Engineer: A tyrosine on a strand marks this site, with an arginine next to it and a helix nearby. The target is an HPr domain-containing protein from Propionispora, possibly just one domain of it.

Target: MTRRSVEIISKNSLHPRRAAVFARAAGHFKCEIAVINGDYRVDGKSILGLISLEPQQGARIIIETDGEDEVRAVETLAKILEGQQI

Starting nanobody: QVQLQESGGGLVQAGGSLRVSCAASGRTSSIKVVAWFRQAPGKEREFLAAMLLGGFTNYGDSVRGRFTISRDYAKNSVDLQLDGLRPEDTAVYYCAAGEGYRISSRPSEYDYWGQGTQVTVSS

This is the structural model for those sequences.
Amino acid sequence: MTRRSVEIISKNSLHPRRAAVFARAAGHFKCEIAVINGDYRVDGKSILGLISLEPQQGARIIIETDGEDEVRAVETLAKILEGQQI
Amino acid sequence: QVQLQESGGGLVQAGGSLRVSCAASGRTSSIKVVAWFRQAPGKEREFLAAMLLGGFTNYGDSVRGRFTISRDYAKNSVDLQLDGLRPEDTAVYYCAAGEGYRISSRPSEYDYWGQGTQVTVSS
């Protein structure tokens, strides 16, 4: 199991289009993928789950991956989330 | 609107197993998450496990590896398998449900609650 923390600079980082990009990328991996905002945990492969997180500016989002390709998954998904803040 | 009913509680010896079940009735199409909590006398409700509609799960640290949440499609229930039971697992076990696509360990995040089922573990 691997974890990566990403600070949210833009509250729009997981709006529907960006959530869809993230979820589609997550769906290419075999591992389980969780996205965590404080006390809330969602399925990283679920667009509706990702939209429901609604992170505030300055929130630290955790990407948690568990499985065969967990390291490649966490690296790819962290880069996507970081890039969506630009 | 939504009624939740737990079943399967009872008395069991330490090291034993029980299966508790949560059945929902009413307008169940709005339910997206089902969770299990427990409460021992004088303590706050403790999060045990939850399952999202698509099968995504999470467990409380105290029960990870011992308890397993699963859906029984034949009974249309969400079950919690309790293995390796200890006297300190003695509590009322509650089913809770919510309409959101997220799991939370906080009881206030769940809209519907069952009456609870007593689990008693003797030494």
């Amino acid at each position: 199991m691997t974890r990566r923390s990403v600070e949210i600079i833009s509250k729009n980082s997981l709006h529907p289009r960006r959530a869809a990009v993230f979820a589609r990328a997550a769906g290419h991996f075999k591992c389980e993928i969780a996205v965590i905002n404080g006390d809330y945990r969602v399925d990283g492969k679920s667009i509706l789950g990702l939209i429901s997180l609604e992170p505030q500016q300055g929130a630290r989002i955790i990407i948690e991956t568990d499985g065969e390709d967990e390291v490649r998954a966490v690296e790819t998904l962290a880069k996507i989330l970081e890039g969506q803040q630009i | 609107q939504v009624q939740l009913q737990e079943s399967g509680g009872g008395l069991v010896q330490a090291g034993g197993s029980l299966r508790v079940s949560c059945a929902a009735s009413g307008r169940t199409s709005s339910i997206k998450v089902v969770a299990w909590f427990r409460q021992a006398p004088g303590k706050e409700r403790e999060f045990l496990a939850a399952m999202l509609l698509g099968g995504f799960t999470n467990y409380g640290d105290s029960v990870r590896g011992r308890f397993t949440i699963s859906r029984d499609y034949a009974k249309n229930s969400v079950d919690l398998q309790l293995d390796g039971l200890r006297p300190e697992d003695t509590a009322v076990y509650y089913c809770a449900a919510g309409e959101g696509y997220r799991i939370s360990s906080r009881p206030s995040e769940y809209d519907y609650w069952g009456q609870g089922t007593q689990v008693t573990v003797s030494s």

Analyst: The structures are models, and every effect on binding is computed from them rather than measured. Numbering runs sequentially along each chain, without an antibody scheme.

Engineer: In the binder's CDR3, R102 rests on target Y40 and hydrogen-bonds to the backbone of target S52, while S104 also lies against Y40. What is expected of R102->S/S104->K?

Analyst: Binding is predicted to be badly impaired, and no reliable pose emerges. Losing arginine's reach or crowding Y40 with lysine could each explain it.

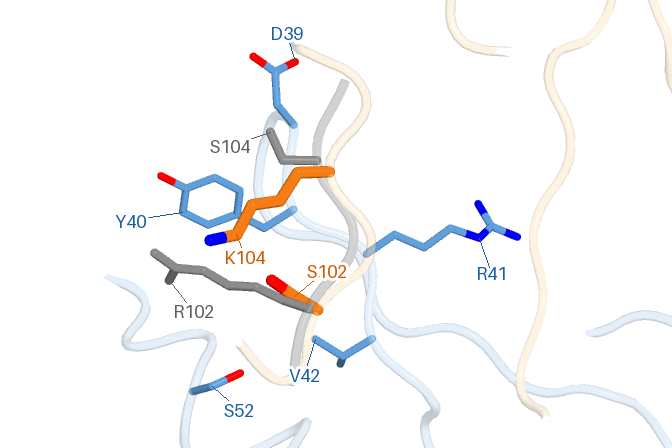
R102->S/S104->K near target Y40 and S52, with old side chains gray, new ones orange and target residues blue. Throughout, dashed lines are the polar contacts of just the one model drawn; the text follows the consensus of the predictions, so the two can differ.

Engineer: Binder N58, in CDR2, touches and hydrogen-bonds to target R41, and binder Y101, in CDR3, leans on helical target L48. Which way does affinity move with N58->W/Y101->L?

Analyst: Downward, by prediction. Both new residues touch the same partners, but the hydrogen bond goes. That may matter, though the changes can't be separated.

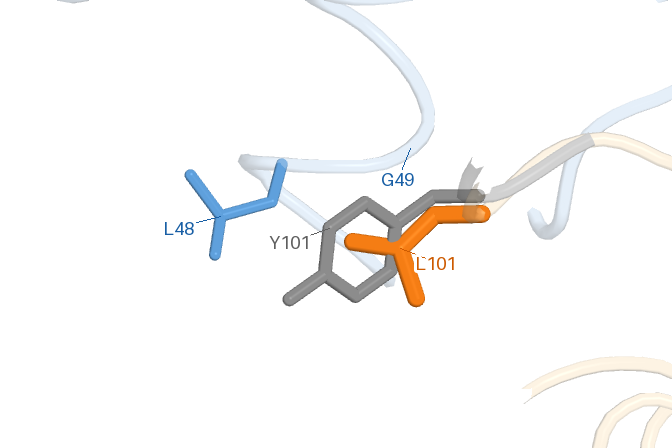
Y101->L beside target L48 and G49.

Engineer: Binder E109, in CDR3, sits against target Y40 and hydrogen-bonds to it. How does E109->A rank against the starting design?

Analyst: The mutant appears stronger in the model, so A109 is carried forward. Alanine only grazes Y40. Perhaps the bond didn't repay burying a carboxylate near target D39.

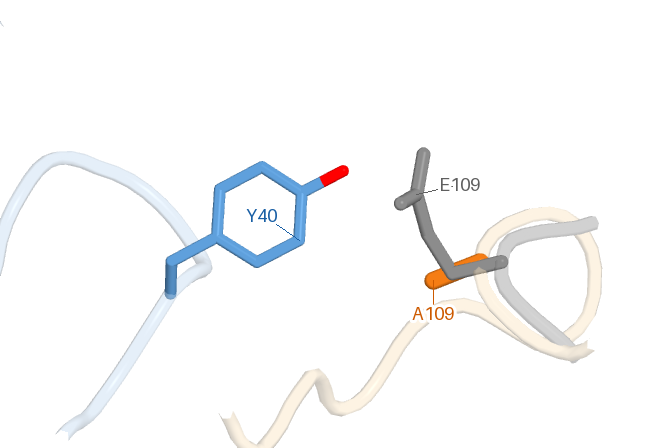
E109->A beside target Y40.

Engineer: Binder N58 now simply rests against target R41. What should N58->L do?

Analyst: It is expected to weaken binding severely, and it leaves no dependable pose. Leucine is close in size, so a polar amide may be the better neighbor for that charged arginine.

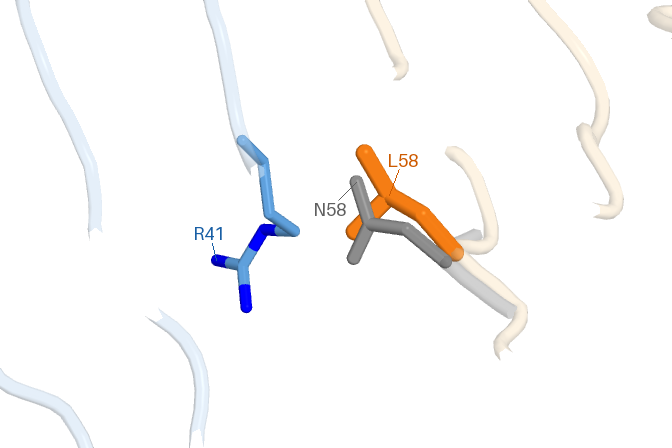
N58->L beside target R41.

Engineer: Binder F56, in CDR2, covers target A34, R41, V42 and D43. Binder I103, in CDR3, makes a backbone-to-backbone hydrogen bond with R41. Where does F56->I/I103->V take affinity?

Analyst: Sharply down in the prediction, with no trustworthy pose. A branched side chain may cover the strands less well than a flat ring, but valine could share the blame.

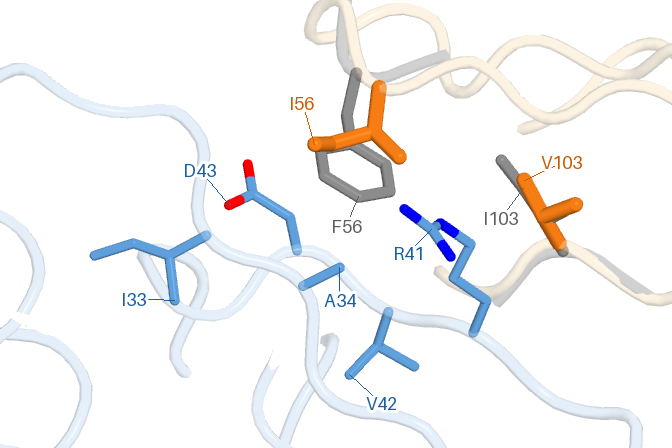
F56->I/I103->V by target A34, R41, V42 and D43.

Engineer: F56->Y keeps a ring on that same patch. Does it or the best design so far bind more strongly?

Analyst: The best design so far, by a wide predicted margin. The pose shifts: tyrosine hydrogen-bonds to target R41 and touches D43, but leaves A34 and V42. Its hydroxyl seems unwelcome against those nonpolar residues.

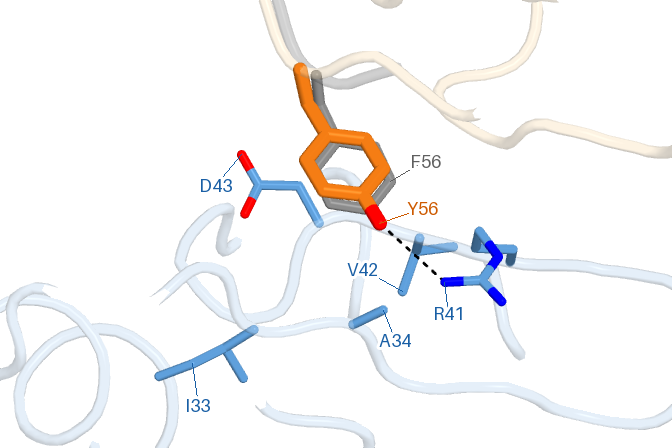
F56->Y by target A34, R41, V42 and D43.

Engineer: Binder R106, in CDR3, lies against target loop residue D39 and forms a salt bridge with it. What is the forecast for R106->Q?

Analyst: Predicted binding is comparable, so R106 stays. Glutamine keeps the contact without the salt bridge, suggesting that this charge pair adds little.

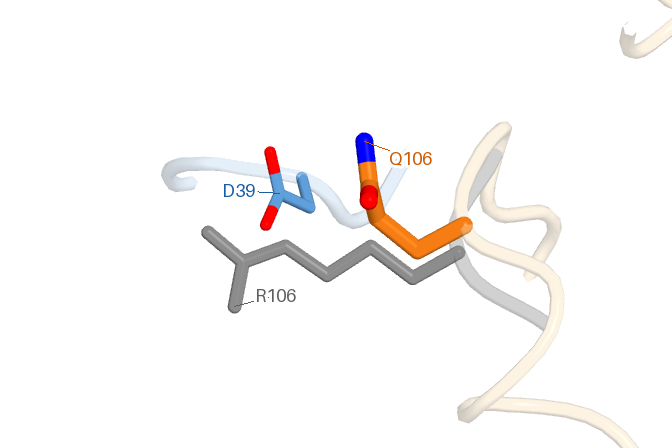
R106->Q beside target D39.

Engineer: Binder V34, in CDR1, has no steady target contact, and binder Y101 leans on target L48. Which direction for V34->T/Y101->P?

Analyst: Predicted affinity rises, and both changes are kept. T34 makes no steady contact either. Proline settles on target G49 and S52, while binder R102 loses its bond to the S52 backbone. A compact, rigid ring may suit the helix where glycine leaves room, though T34 could help indirectly.

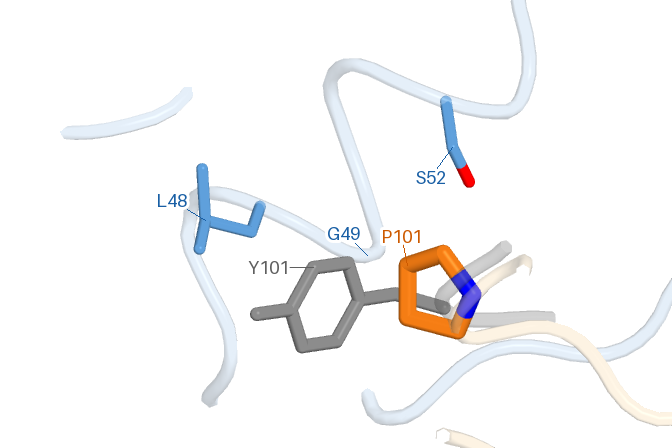
Y101->P by target L48, G49 and S52.

Engineer: Binder I103 has its backbone bond to target R41, and binder S105, in CDR3, just brushes target D39. How does I103->V/S105->N rank?

Analyst: The best design so far is predicted to bind far more strongly. The mutant keeps both the bond and the faint touch, so contacts don't explain the drop.

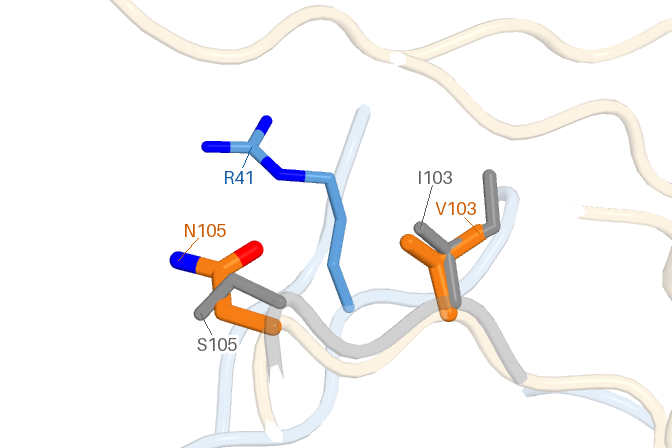
I103->V/S105->N, with target R41.

Engineer: Neither binder L53, in CDR2, nor binder G100, in CDR3, steadily touches the target. What is expected of L53->V/G100->R?

Analyst: Modelled binding improves, and both are carried forward. R100 forms a salt bridge with target loop residue E54 and hydrogen-bonds to the target S52 backbone. Binder R102 regains its own S52 bond, and P101 reaches target L48. Arginine's length and charge plausibly help, but V53, though without steady contact, may contribute.

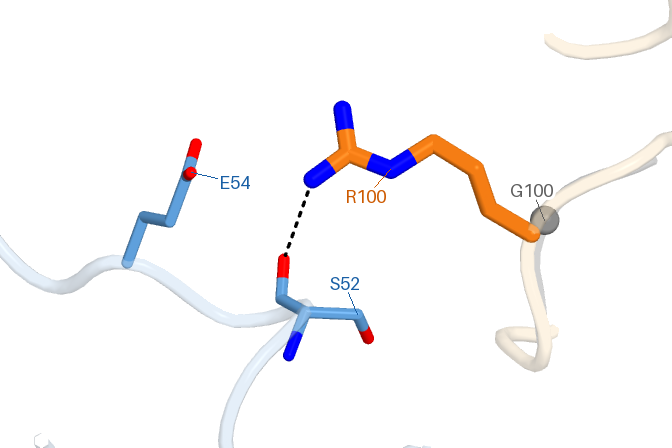
G100->R by target S52 and E54.

Engineer: Binder R102 now rests on target Y40 and hydrogen-bonds to both Y40 and the S52 backbone. Which way does R102->I move affinity?

Analyst: It is computed to fall. Isoleucine nestles against target Y40, V42 and S52 without those bonds, and binder R100 loses its salt bridge to E54. Nonpolar packing apparently can't replace arginine's hydrogen-bond donors.

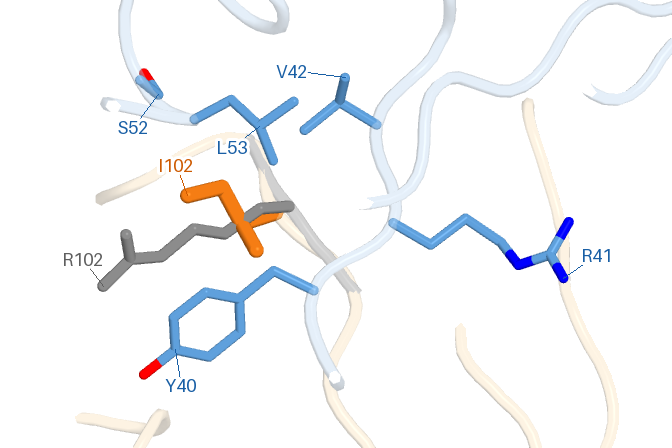
R102->I among target Y40, V42 and S52.

Engineer: Binder V53 has no steady contact, and binder I103 bonds to the target R41 backbone. Which is stronger, V53->L/I103->V or the best design so far?

Analyst: The model favors the best design so far. The backbone bond survives and the restored leucine makes no steady contact, so the cause isn't visible at the interface.

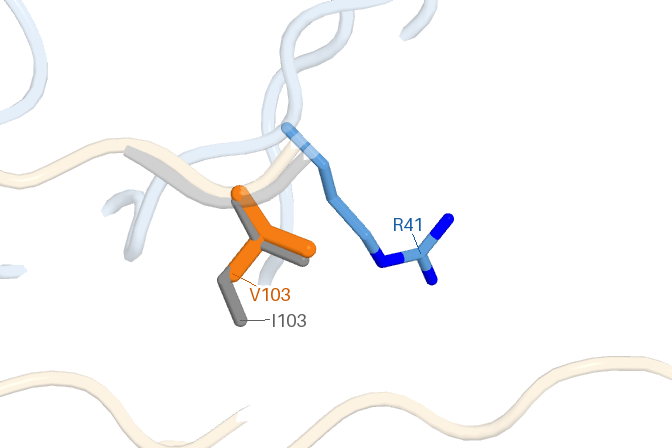
I103->V beside target R41.

Engineer: Binder F56 covers its strand patch, and binder P101 sits on target L48, G49 and S52. What is the outlook for F56->L/P101->L?

Analyst: Binding is predicted to be much weaker. L56 loses target R41, and L101 loses target S52. Either leucine might fit its surface less well than the ring it replaces.

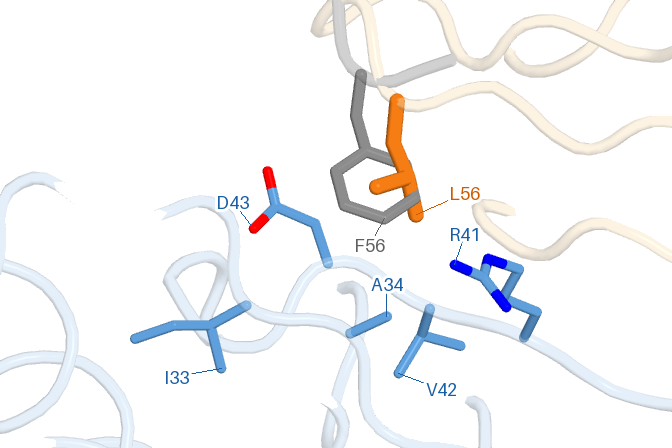
F56->L by target A34, R41, V42 and D43.

Engineer: Binder L52, in CDR2, only skims target D43. Where does affinity go with L52->I?

Analyst: It is predicted to stay put, and leucine remains. Isoleucine lightly touches target R41, V42 and D43, probably too lightly to matter.

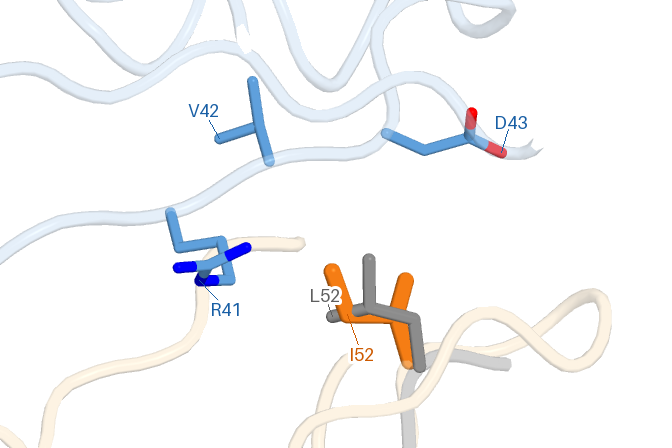
L52->I near target R41, V42 and D43.

Engineer: Binder N58 rests on target R41, and binder I103 bonds to its backbone. How does N58->Q/I103->V compare?

Analyst: The best design so far is expected to bind more strongly. Glutamine stays against R41 and adds a hydrogen bond, while valine keeps the backbone bond, so contacts don't account for it. I103->V keeps appearing in losing mutants, which makes it suspect, but it never appears alone.

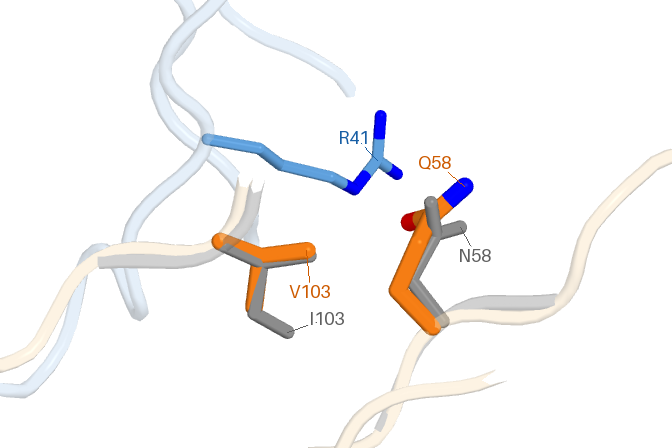
N58->Q/I103->V around target R41.

Engineer: Binder P101 sits on the target helix, and binder I103 pairs with the R41 backbone. What should P101->L/I103->G do?

Analyst: It is expected to impair binding heavily, and no credible pose results. Removing proline and introducing glycine could both loosen CDR3, making that pairing harder to hold.

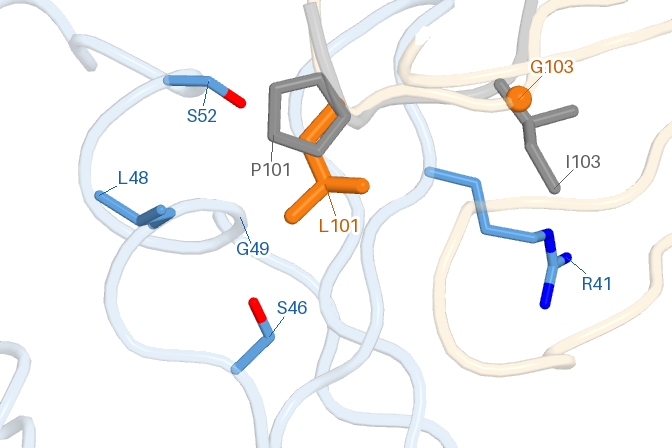
P101->L/I103->G laid onto the earlier design's pose, by target R41, L48, G49 and S52.

Engineer: Binder F56 spans target A34, R41, V42 and D43. Which direction for F56->L alone?

Analyst: Steeply downward, as modelled. Leucine again loses R41. Elsewhere, binder L52 meets target V42, binder I103 packs against R41, and binder S104 hydrogen-bonds to target D39, without making up the loss. This isolates position 56 and suggests that the broad aromatic face matters.

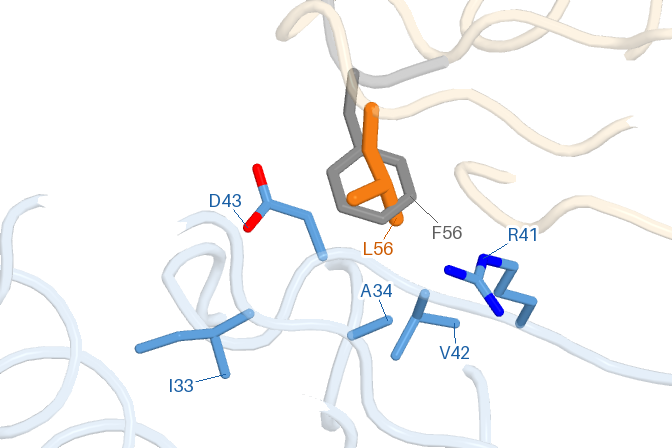
F56->L by target A34, R41, V42 and D43.

Engineer: Binder L52 skims target D43, and binder F56 covers the same strand patch. How does L52->Q/F56->N rank?

Analyst: The best design so far is predicted to be much stronger, and the mutant finds no convincing pose. Polar amides probably suit target A34 and V42 poorly, though their separate effects are unknown.

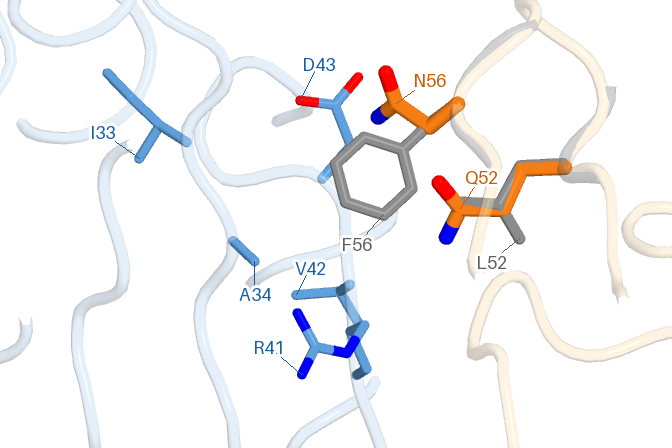
L52->Q/F56->N laid onto the earlier design's pose, by target A34, R41, V42 and D43.

Engineer: Which design is best overall, and what does this target want?

Analyst: The one carrying V34->T/L53->V/G100->R/Y101->P/E109->A. It has a confidently modelled interface and is predicted to bind far better than the start.

Final nanobody: QVQLQESGGGLVQAGGSLRVSCAASGRTSSIKVTAWFRQAPGKEREFLAAMLVGGFTNYGDSVRGRFTISRDYAKNSVDLQLDGLRPEDTAVYYCAAGERPRISSRPSAYDYWGQGTQVTVSS

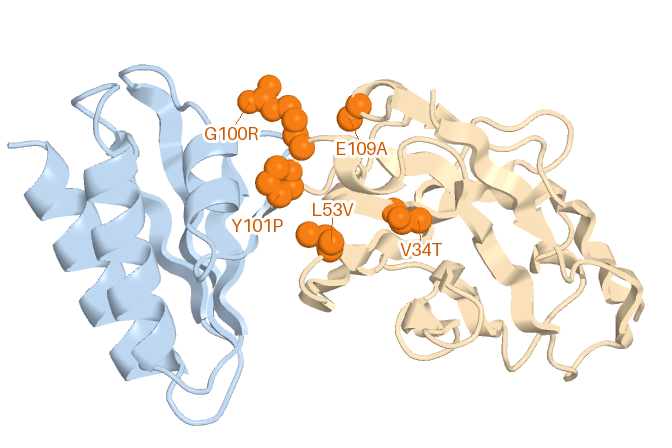
The final complex, with the target pale blue, the binder pale orange and side chains that differ from the start as orange spheres.

Analyst: On the target's strands, the predictions favor phenylalanine at binder 56, over A34, R41, V42 and D43, and the small polar asparagine at binder 58, beside R41. They favor keeping binder I103, whose backbone pairs with R41, although its side chain is never changed in isolation.

Toward the helix, they favor arginine at binder 102, linking target Y40 to the S52 backbone. The best design also has compact P101 on target L48, G49 and S52, and R100 reaching target S52 and E54, though each arrives with a second change. Near target Y40, alanine is preferred to glutamate at binder 109, while the salt bridge from binder R106 to target D39 looks optional.

They argue against aliphatic or hydroxyl-bearing replacements for binder F56, leucine at 58 and isoleucine at 102. An added hydrogen bond is no guarantee of better predicted binding, especially if it costs the ring's fit on the strands.